A tryptophan on a helix of QsdR, a TetR-family regulatory protein from Actinomycetes, offers a binder a broad aromatic surface. Beyond it lies a stretch of leucine, isoleucine and phenylalanine side chains bordered by charged residues. The structures and effects described here come from a structural model and remain predictions, unverified by measurement.

The target sequence is: MRDLAGDLGVSRATLHRWVGSRDHLLSEILWAETSAVLDNVSYAGRGGDGIAEAIGAFVRTVNASEPFRAFLRREPERALRLLTTKASLVQSRTIEKVQALLSAEAAAGRLASPLPVADLAYLLVRVGESFIYTDAITGEEPNAEKALVAAKMLLRGR

The starting design, a 66-residue minibinder, is: LSPEERERIRRVVRDALERIVARQRAARGLPPDPEPNAEIADLSADQYLALFDDEPEQRLIASFGR

The predicted pose of the binder on its target:
């Protein structure tokens, strides 16, 4: 088990140098998928409504993935650490991506916010996460429609 | 895991390894490598599966990259 590098035909030191840890490799995989899903559901040109819909659609897509729900149930602490903390770059990159969406809509005059867009991006990501990880946090079933409603509330304050 | 799921894991993991290596090169001020890393490119799906020995983790990864 520990000698995976030998099984792969790659030196153990080389594999560890590339990746550092299995969690680092997993976090890069998780980021690529997070980015792809968000790109697939994001809309430009509709201001805050479009961004709220993207948040809701992202949460709906993630919650519909049984492999993701199974992973979260089996390893909730590892999943939360990798996906929502500074233990990896997934969280910060996700916030940056949402901030870019907000900035583009604001620059086009389709969005105004009393908060700096960086803070709004952070809040929107945390709102989405509230309805992704709900079962691991409170035991309640996660609900993507609540993520949409909450995102709309945050984005209404023109 | 089906043969299709194993091949998807291979592709997803390979792409992640390539991104990690590319970031390391950029941090060192090196230009992008114009060719894929041969050691990474030659790994089989079973060899990539050995990196992740937990079935829920493997199933998660296999669900990506559609």
């Amino acid at each position: 088990m520990r000698d995976l590098a030998g099984d792969l035909g790659v030196s153990r030191a080389t594999l560890h140098r590339w990746v550092g840890s299995r969690d680092h490799l997993l976090s890069e995989i998780l980021w690529a998928e997070t980015s792809a899903v968000l790109d697939n559901v994001s809309y430009a040109g509709r201001g805050g409504d479009g961004i709220a819909e993207a948040i809701g659609a992202f949460v709906r897509t993630v919650n519909a993935s049984e492999p993701f729900r199974a992973f979260l149930r089996r390893e909730p602490e590892r999943a939360l650490r990798l996906l929502t903390t500074k233990a990896s770059l997934v969280q910060s990159r996700t916030i940056e991506k949402v901030q870019a969406l907000l900035s583009a809509e604001a620059a086009a005059g389709r969005l105004a916010s009393p908060l700096p867009v960086a803070d709004l991006a952070y809040l929107l990501v945390r709102v989405g996460e509230s309805f992704i990880y709900t079962d691991a946090i409170t035991g309640e079933e996660p609900n993507a429609e609540k993520a949409l409603v909450a995102a709309k509330m945050l984005l209404r304050g023109r | 895991l089906s043969p299709e799921e194993r091949e998807r894991i291979r592709r997803v993991v390979r792409d992640a390894l390539e991104r990690i290596v590319a970031r390391q090169r950029a941090a060192r001020g090196l230009p992008p490598d114009p060719e894929p890393n041969a050691e990474i490119a030659d790994l089989s799906a079973d060899q990539y599966l050995a990196l992740f020995d937990d079935e829920p983790e493997q199933r998660l990864i296999a669900s990506f990259g559609r």

Its first helix lies against the target's Trp18, Leu25 and Ile29, its second reaches Leu8, and its third meets Phe68 and Phe71. Each candidate is made from the template, the best design so far, and compared with it. Edited residues always belong to the binder, and the partners they touch to the target.

## Candidate 1: positions 47 and 64

Gln47Glu alters a second-helix residue that hydrogen-bonds to the target's Leu8 backbone, and Phe64Leu a loop residue resting on Ile29, Leu30 and Glu33. The candidate underperforms in silico. Glu47 lacks the amide that donates the bond, while the smaller Leu64 reaches only Glu33. Either change could be responsible.

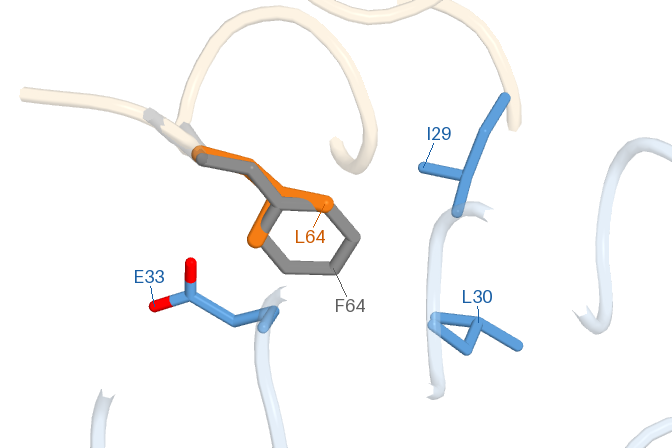
Phe64Leu beside Ile29, Leu30 and Glu33, with the old side chain gray, the new one orange and target residues blue. In every panel, a dashed line is a polar contact in that particular model; the description keeps to bonds found in a majority of the models.

## Candidate 2: positions 40 and 57

Ile40Ala trims a side chain lying on the target's Trp18. Glu57Thr shortens a third-helix residue that touches Leu26 and forms a salt bridge with Arg78. The result is a predicted gain, and both edits enter the template. Thr57 keeps Leu26 and hydrogen-bonds to Arg78. Ala40 leaves Trp18, and the binder shifts, bringing its Ile20 onto the ring. This reseating may explain the benefit, although the binder's Gln47 loses Leu8.

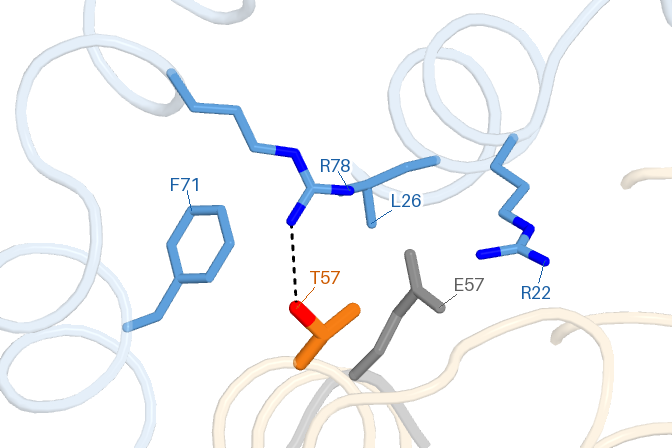
Glu57Thr with the target's Arg22, Leu26, Phe71 and Arg78.

## Candidate 3: positions 24 and 57

Gln24Lys replaces a first-helix contact with Trp18, and Thr57Glu returns the partner of Leu26 and Arg78 to glutamate. Predicted affinity is essentially unchanged, so the template stays. Lys24 still lies against the ring, and Glu57 restores the salt bridge. Either polar residue seems acceptable at 57, which indirectly points to Ile40Ala as the source of the preceding gain.

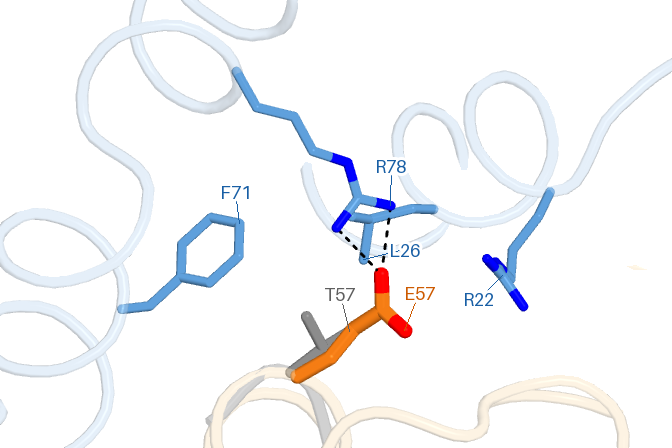
Thr57Glu with the target's Arg22, Leu26, Phe71 and Arg78.

## Candidate 4: positions 33 and 60

Asp33Glu lengthens a loop residue that grazes Leu8 and Gly9. Leu60Phe enlarges a third-helix residue set against Pro67, Phe68 and Phe71. The pair is expected to reduce affinity. Glu33 reaches Leu8 and Phe60 adds Leu30, but the binder's Glu18 loses Leu8 and its Thr57 loses Leu26. The ring may be too bulky for its neighbours to stay seated.

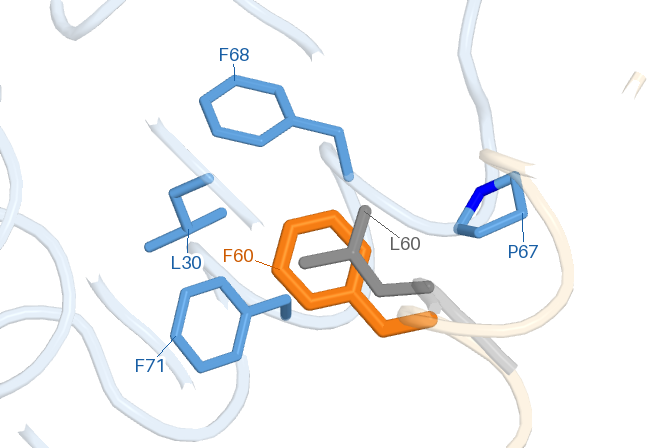
Leu60Phe among the target's Leu30, Pro67, Phe68 and Phe71.

## Candidate 5: positions 12 and 30

Val12Tyr enlarges a first-helix contact with Ile29, while Leu30Tyr changes a loop residue with no lasting partner. A predicted loss follows. Tyr30 remains unengaged and Tyr12 still meets Ile29, but the binder's Ala16 comes away from that residue, and its Leu60 from Pro67. Tyrosine at 12 may prop the helix away from the surface.

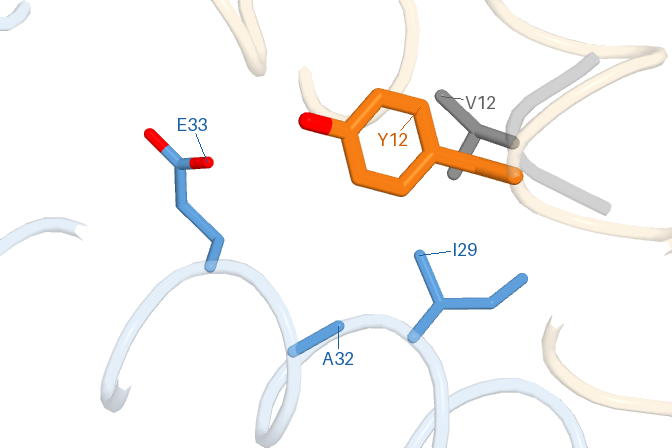
Val12Tyr near the target's Ile29, Ala32 and Glu33.

## Candidate 6: positions 14 and 56

Arg14Trp replaces a first-helix residue that skims Leu4 and Asp7, and Pro56Val a third-helix residue touching Arg74. The candidate performs like the template in silico and is set aside. Trp14 engages Asp7 and Leu8, and Val56 spreads across Ala70, Phe71 and Arg74. The binder's Arg25, however, loses its hydrogen bond to the Gly9 backbone, perhaps offsetting the added packing.

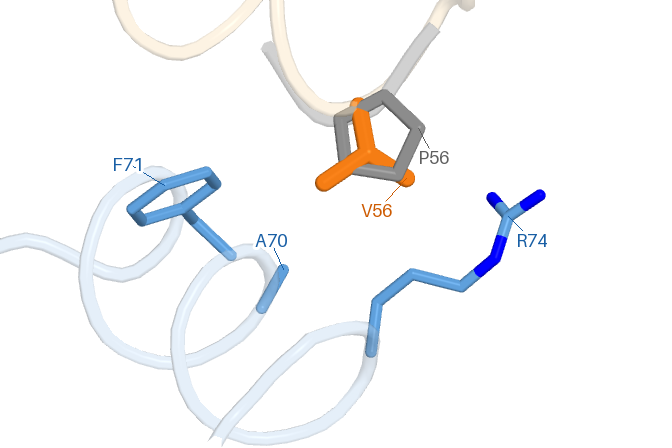
Pro56Val with the target's Ala70, Phe71 and Arg74.

## Candidate 7: positions 14 and 57

Arg14Leu alters the same marginal neighbour of Leu4 and Asp7, while Thr57Val removes the hydroxyl from Arg78's partner. This combination underperforms in silico. Leu14 finds no steady contact, and Val57 touches Leu26 and Phe71 but cannot hydrogen-bond to the arginine. The pose also moves, taking the binder's Ile20 and Gln24 off Trp18. Both the lost polar contact and this displacement are plausible costs.

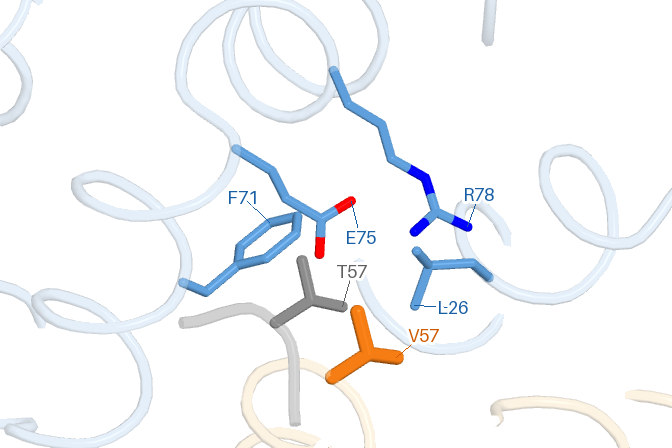
Thr57Val with the target's Leu26, Phe71, Glu75 and Arg78.

## Candidate 8: positions 33 and 64

Asp33Asn neutralizes the loop residue bordering Leu8 and Gly9, and Phe64Tyr adds a hydroxyl to the ring on Ile29, Leu30 and Glu33. No appreciable change in affinity is expected, and neither edit is retained. Asn33 has no regular partner, while Tyr64 preserves the phenylalanine's contacts. Given the shorter reach of leucine, an aromatic ring appears well suited to 64.

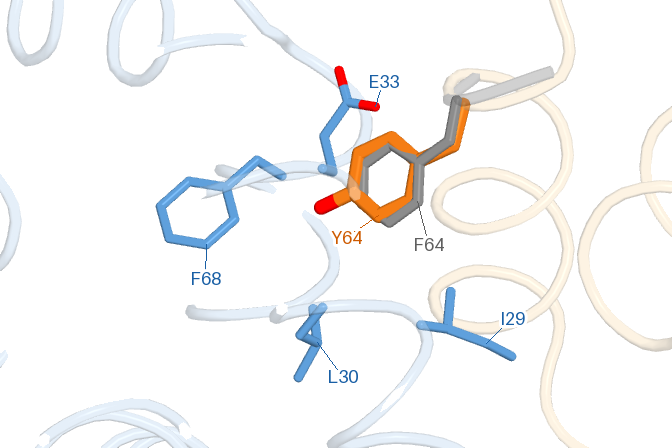
Phe64Tyr against the target's Ile29, Leu30, Glu33 and Phe68.

## Candidate 9: positions 12 and 13

Val12Asn makes a contact with Ile29 polar, and Val13Trp enlarges its neighbour, which only brushes Leu25 and Ile29. The predicted loss is large. Trp13 settles on Leu25, but Asn12 scarcely reaches Ile29, and the binder's Phe52 loses Ile29 too. An amide is a poor match for this nonpolar surface, and the bulky tryptophan may add to the disturbance.

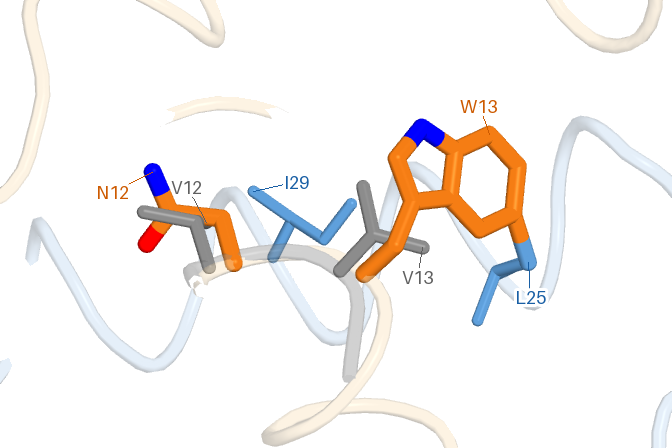
Val12Asn and Val13Trp beside the target's Leu25 and Ile29.

## Candidate 10: positions 49 and 56

Leu49Ala shortens a second-helix residue with no steady target contact, and Pro56Val again replaces the proline on Arg74. The candidate outperforms the template in silico and succeeds it. Val56 once more covers Ala70, Phe71 and Arg74, while Ala49 stays clear of the target. The wider nonpolar contact is a reasonable explanation, but the same valine brought no net gain alongside Arg14Trp, so the accompanying edit evidently matters.

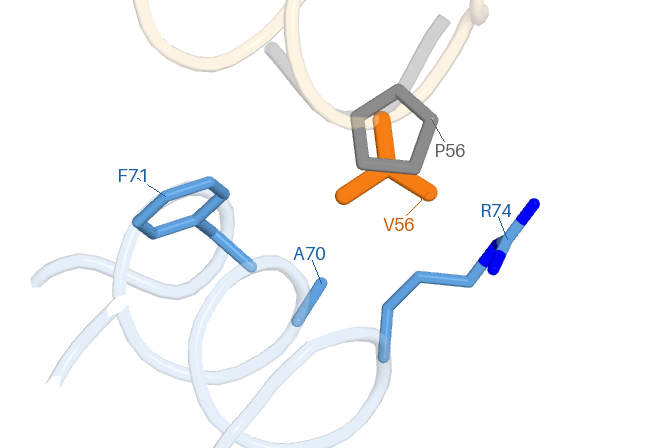
Pro56Val beside the target's Ala70, Phe71 and Arg74.

## Candidate 11: positions 24 and 28

Gln24Leu and Arg28Lys change first-helix residues that both lie on the target's Trp18. Together they are expected to reduce affinity sharply. Neither replacement holds the ring: Leu24 grazes Leu8 and Leu15, Lys28 grazes Leu8, and the binder's Arg25 also lets go of Trp18. Flat amide and guanidinium groups can stack on an indole, which may favor the originals, although lysine at 24 was tolerated earlier.

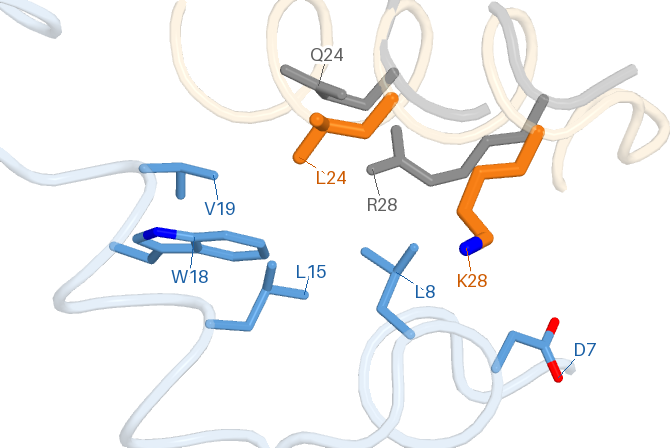
Gln24Leu and Arg28Lys near the target's Leu8, Leu15, Trp18 and Val19.

## Candidate 12: positions 17 and 60

Leu17Phe enlarges a first-helix contact with Leu8, and Leu60Tyr the residue against Pro67, Phe68 and Phe71. The candidate underperforms by a wide margin in silico. Phe17 moves to Leu15 and Val19, Tyr60 adds Leu30, and the pose shifts, separating the binder's Ile61 from Leu26 and its Phe64 from Leu30. As with phenylalanine, a ring at 60 may displace its neighbours, though Phe17 could share responsibility.

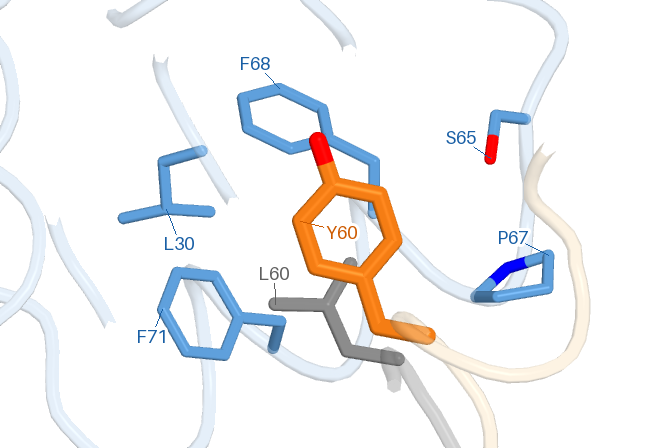
Leu60Tyr among the target's Leu30, Pro67, Phe68 and Phe71.

## Candidate 13: positions 40 and 52

Ala40Val enlarges a residue now touching Asp7. Phe52Trp expands a loop residue seated among Arg22, Leu25, Leu26 and Ile29. The outcome is a predicted loss. Val40 has no stable partner, Trp52 gives up Arg22, and the binder shifts so that its Arg25 and Arg28 leave Trp18. Extra bulk at either position may prevent the earlier fit.

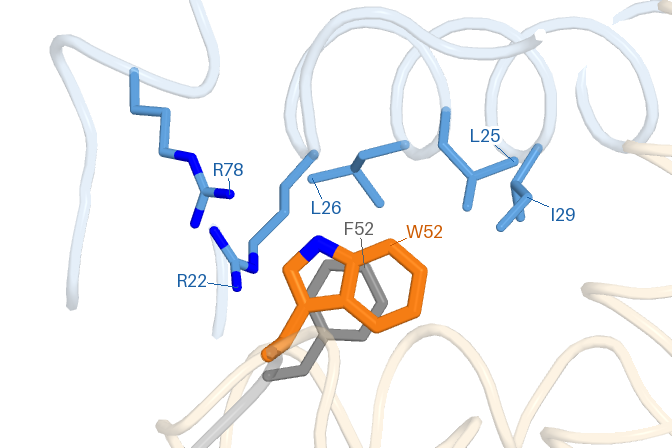
Phe52Trp with the target's Arg22, Leu25, Leu26 and Ile29.

## Candidate 14: positions 36 and 43

Pro36Arg and Leu43Glu place charges on the second helix, where neither original residue has a steady target contact. These edits are expected to enhance affinity and are carried forward. Arg36 forms a salt bridge with the target's Asp3, and Glu43 with its Arg12. Complementary charges probably extend the interface without disturbing its nonpolar centre, although their separate contributions are unknown.

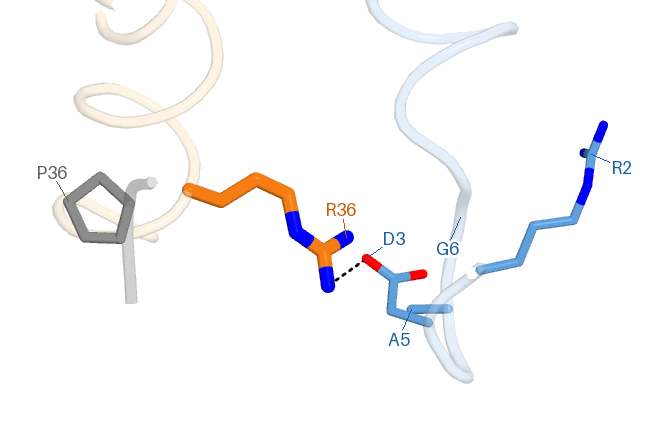
Pro36Arg near the target's Arg2, Asp3, Ala5 and Gly6.

## Candidate 15: positions 13 and 59

Val13Ala trims a residue at the fringe of Leu25 and Ile29, and Arg59Gly removes a third-helix side chain that skims Pro67. The predicted effect is neutral, leaving the template in place. Both replacements remain in only glancing contact, suggesting that the original side chains contribute little to the interface.

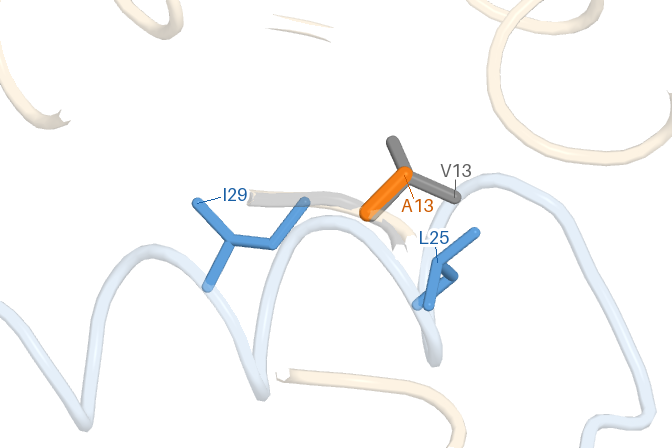
Val13Ala beside the target's Leu25 and Ile29.

## Candidate 16: positions 36 and 51

Arg36Asp reverses the charge paired with Asp3. Leu51Trp enlarges a second-helix residue that touches Arg22 and hydrogen-bonds to it through the backbone. Affinity is expected to fall. Trp51 keeps that bond and extends to His16, Val19, Ser21 and Leu25, but Asp36 loses the salt bridge. An acid near the target's Asp3 is the likelier cost, though the tryptophan's own effect is unresolved.

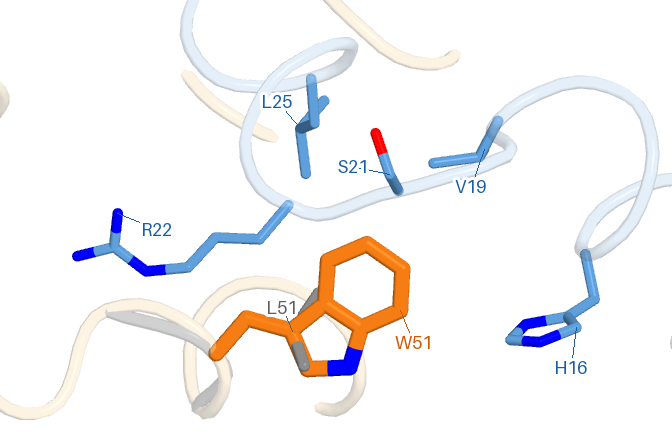
Leu51Trp with the target's His16, Val19, Ser21, Arg22 and Leu25.

## Candidate 17: positions 12 and 61

Val12Met lengthens a contact with Ile29, and Ile61Arg puts a charge on the third helix where isoleucine meets Leu26 and Ile29. The result is a severe predicted loss. The binder cannot be placed reliably, so no new contacts can be described. Burying arginine against nonpolar side chains is a plausible cause, but methionine at 12 may also contribute.

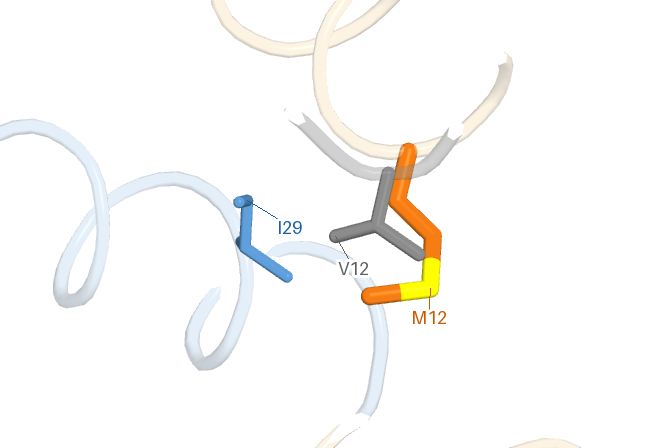
Val12Met with the target's Ile29.

## Candidate 18: positions 36 and 43

Arg36Ala and Glu43Leu remove the charges paired with Asp3 and Arg12. The candidate underperforms markedly in silico. Both salt bridges disappear, Ala36 only brushes Trp18, and Leu43 only brushes Leu8. The pose shifts, and the binder's Ile20, Gln24 and Arg25 leave Trp18. The charged pairs may therefore help to orient the binder as well as attract it.

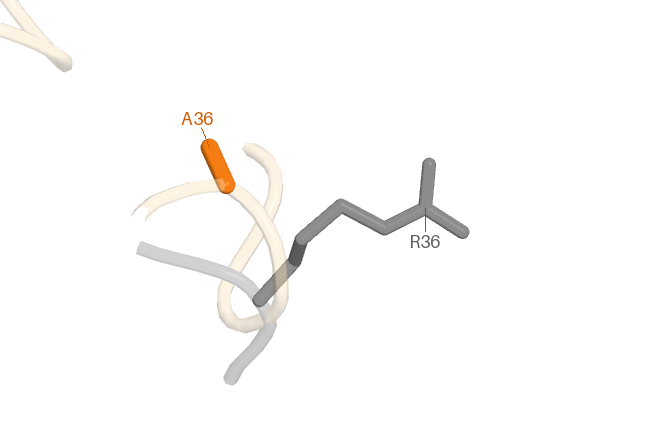
Arg36Ala, with the template superposed on the candidate's pose and no target residue near enough to draw.

## The resulting design

Candidate 14 is the best design overall. It carries Pro36Arg, Ile40Ala, Leu43Glu, Leu49Ala, Pro56Val and Glu57Thr, has a confidently modelled interface, and far outperforms the starting design in silico.

Its sequence is: LSPEERERIRRVVRDALERIVARQRAARGLPPDPERNAEAADESADQYAALFDDEVTQRLIASFGR

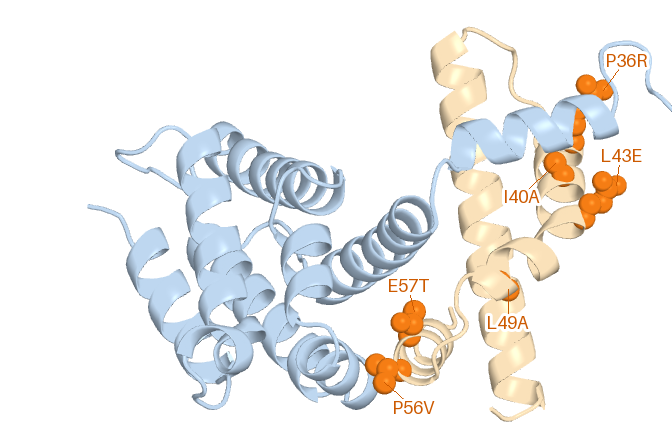
The final complex, with the target pale blue, the binder pale orange and side chains that differ from the start as orange spheres.

Because the edits came in pairs, preferences at single positions are inferences. The predictions favor covering the target's Trp18 with the binder's Ile20 and Val21, together with the long polar side chains of Gln24, Arg25 and Arg28. Around the target's Leu25, Leu26, Ile29 and Leu30, they favor closely fitted nonpolar residues: valine at 12, alanine at 16, phenylalanine at 52, isoleucine at 61, and phenylalanine or tyrosine at 64. Leucine at 60 and valine at 56 suit the neighbouring patch around the target's Phe71.

At the margins, the predictions favor complementary charge, with the binder's Arg36 facing Asp3, Glu43 facing Arg12, Arg23 facing Glu28 and Asp54 facing Arg22. Position 40 appears best kept small, and 57 polar. They disfavor polar or charged side chains against Ile29, larger residues at 12, 52 or 60, an acid at 36, and changes that draw the first helix off Trp18. On this target, added contacts seem worthwhile only when the existing ones stay seated.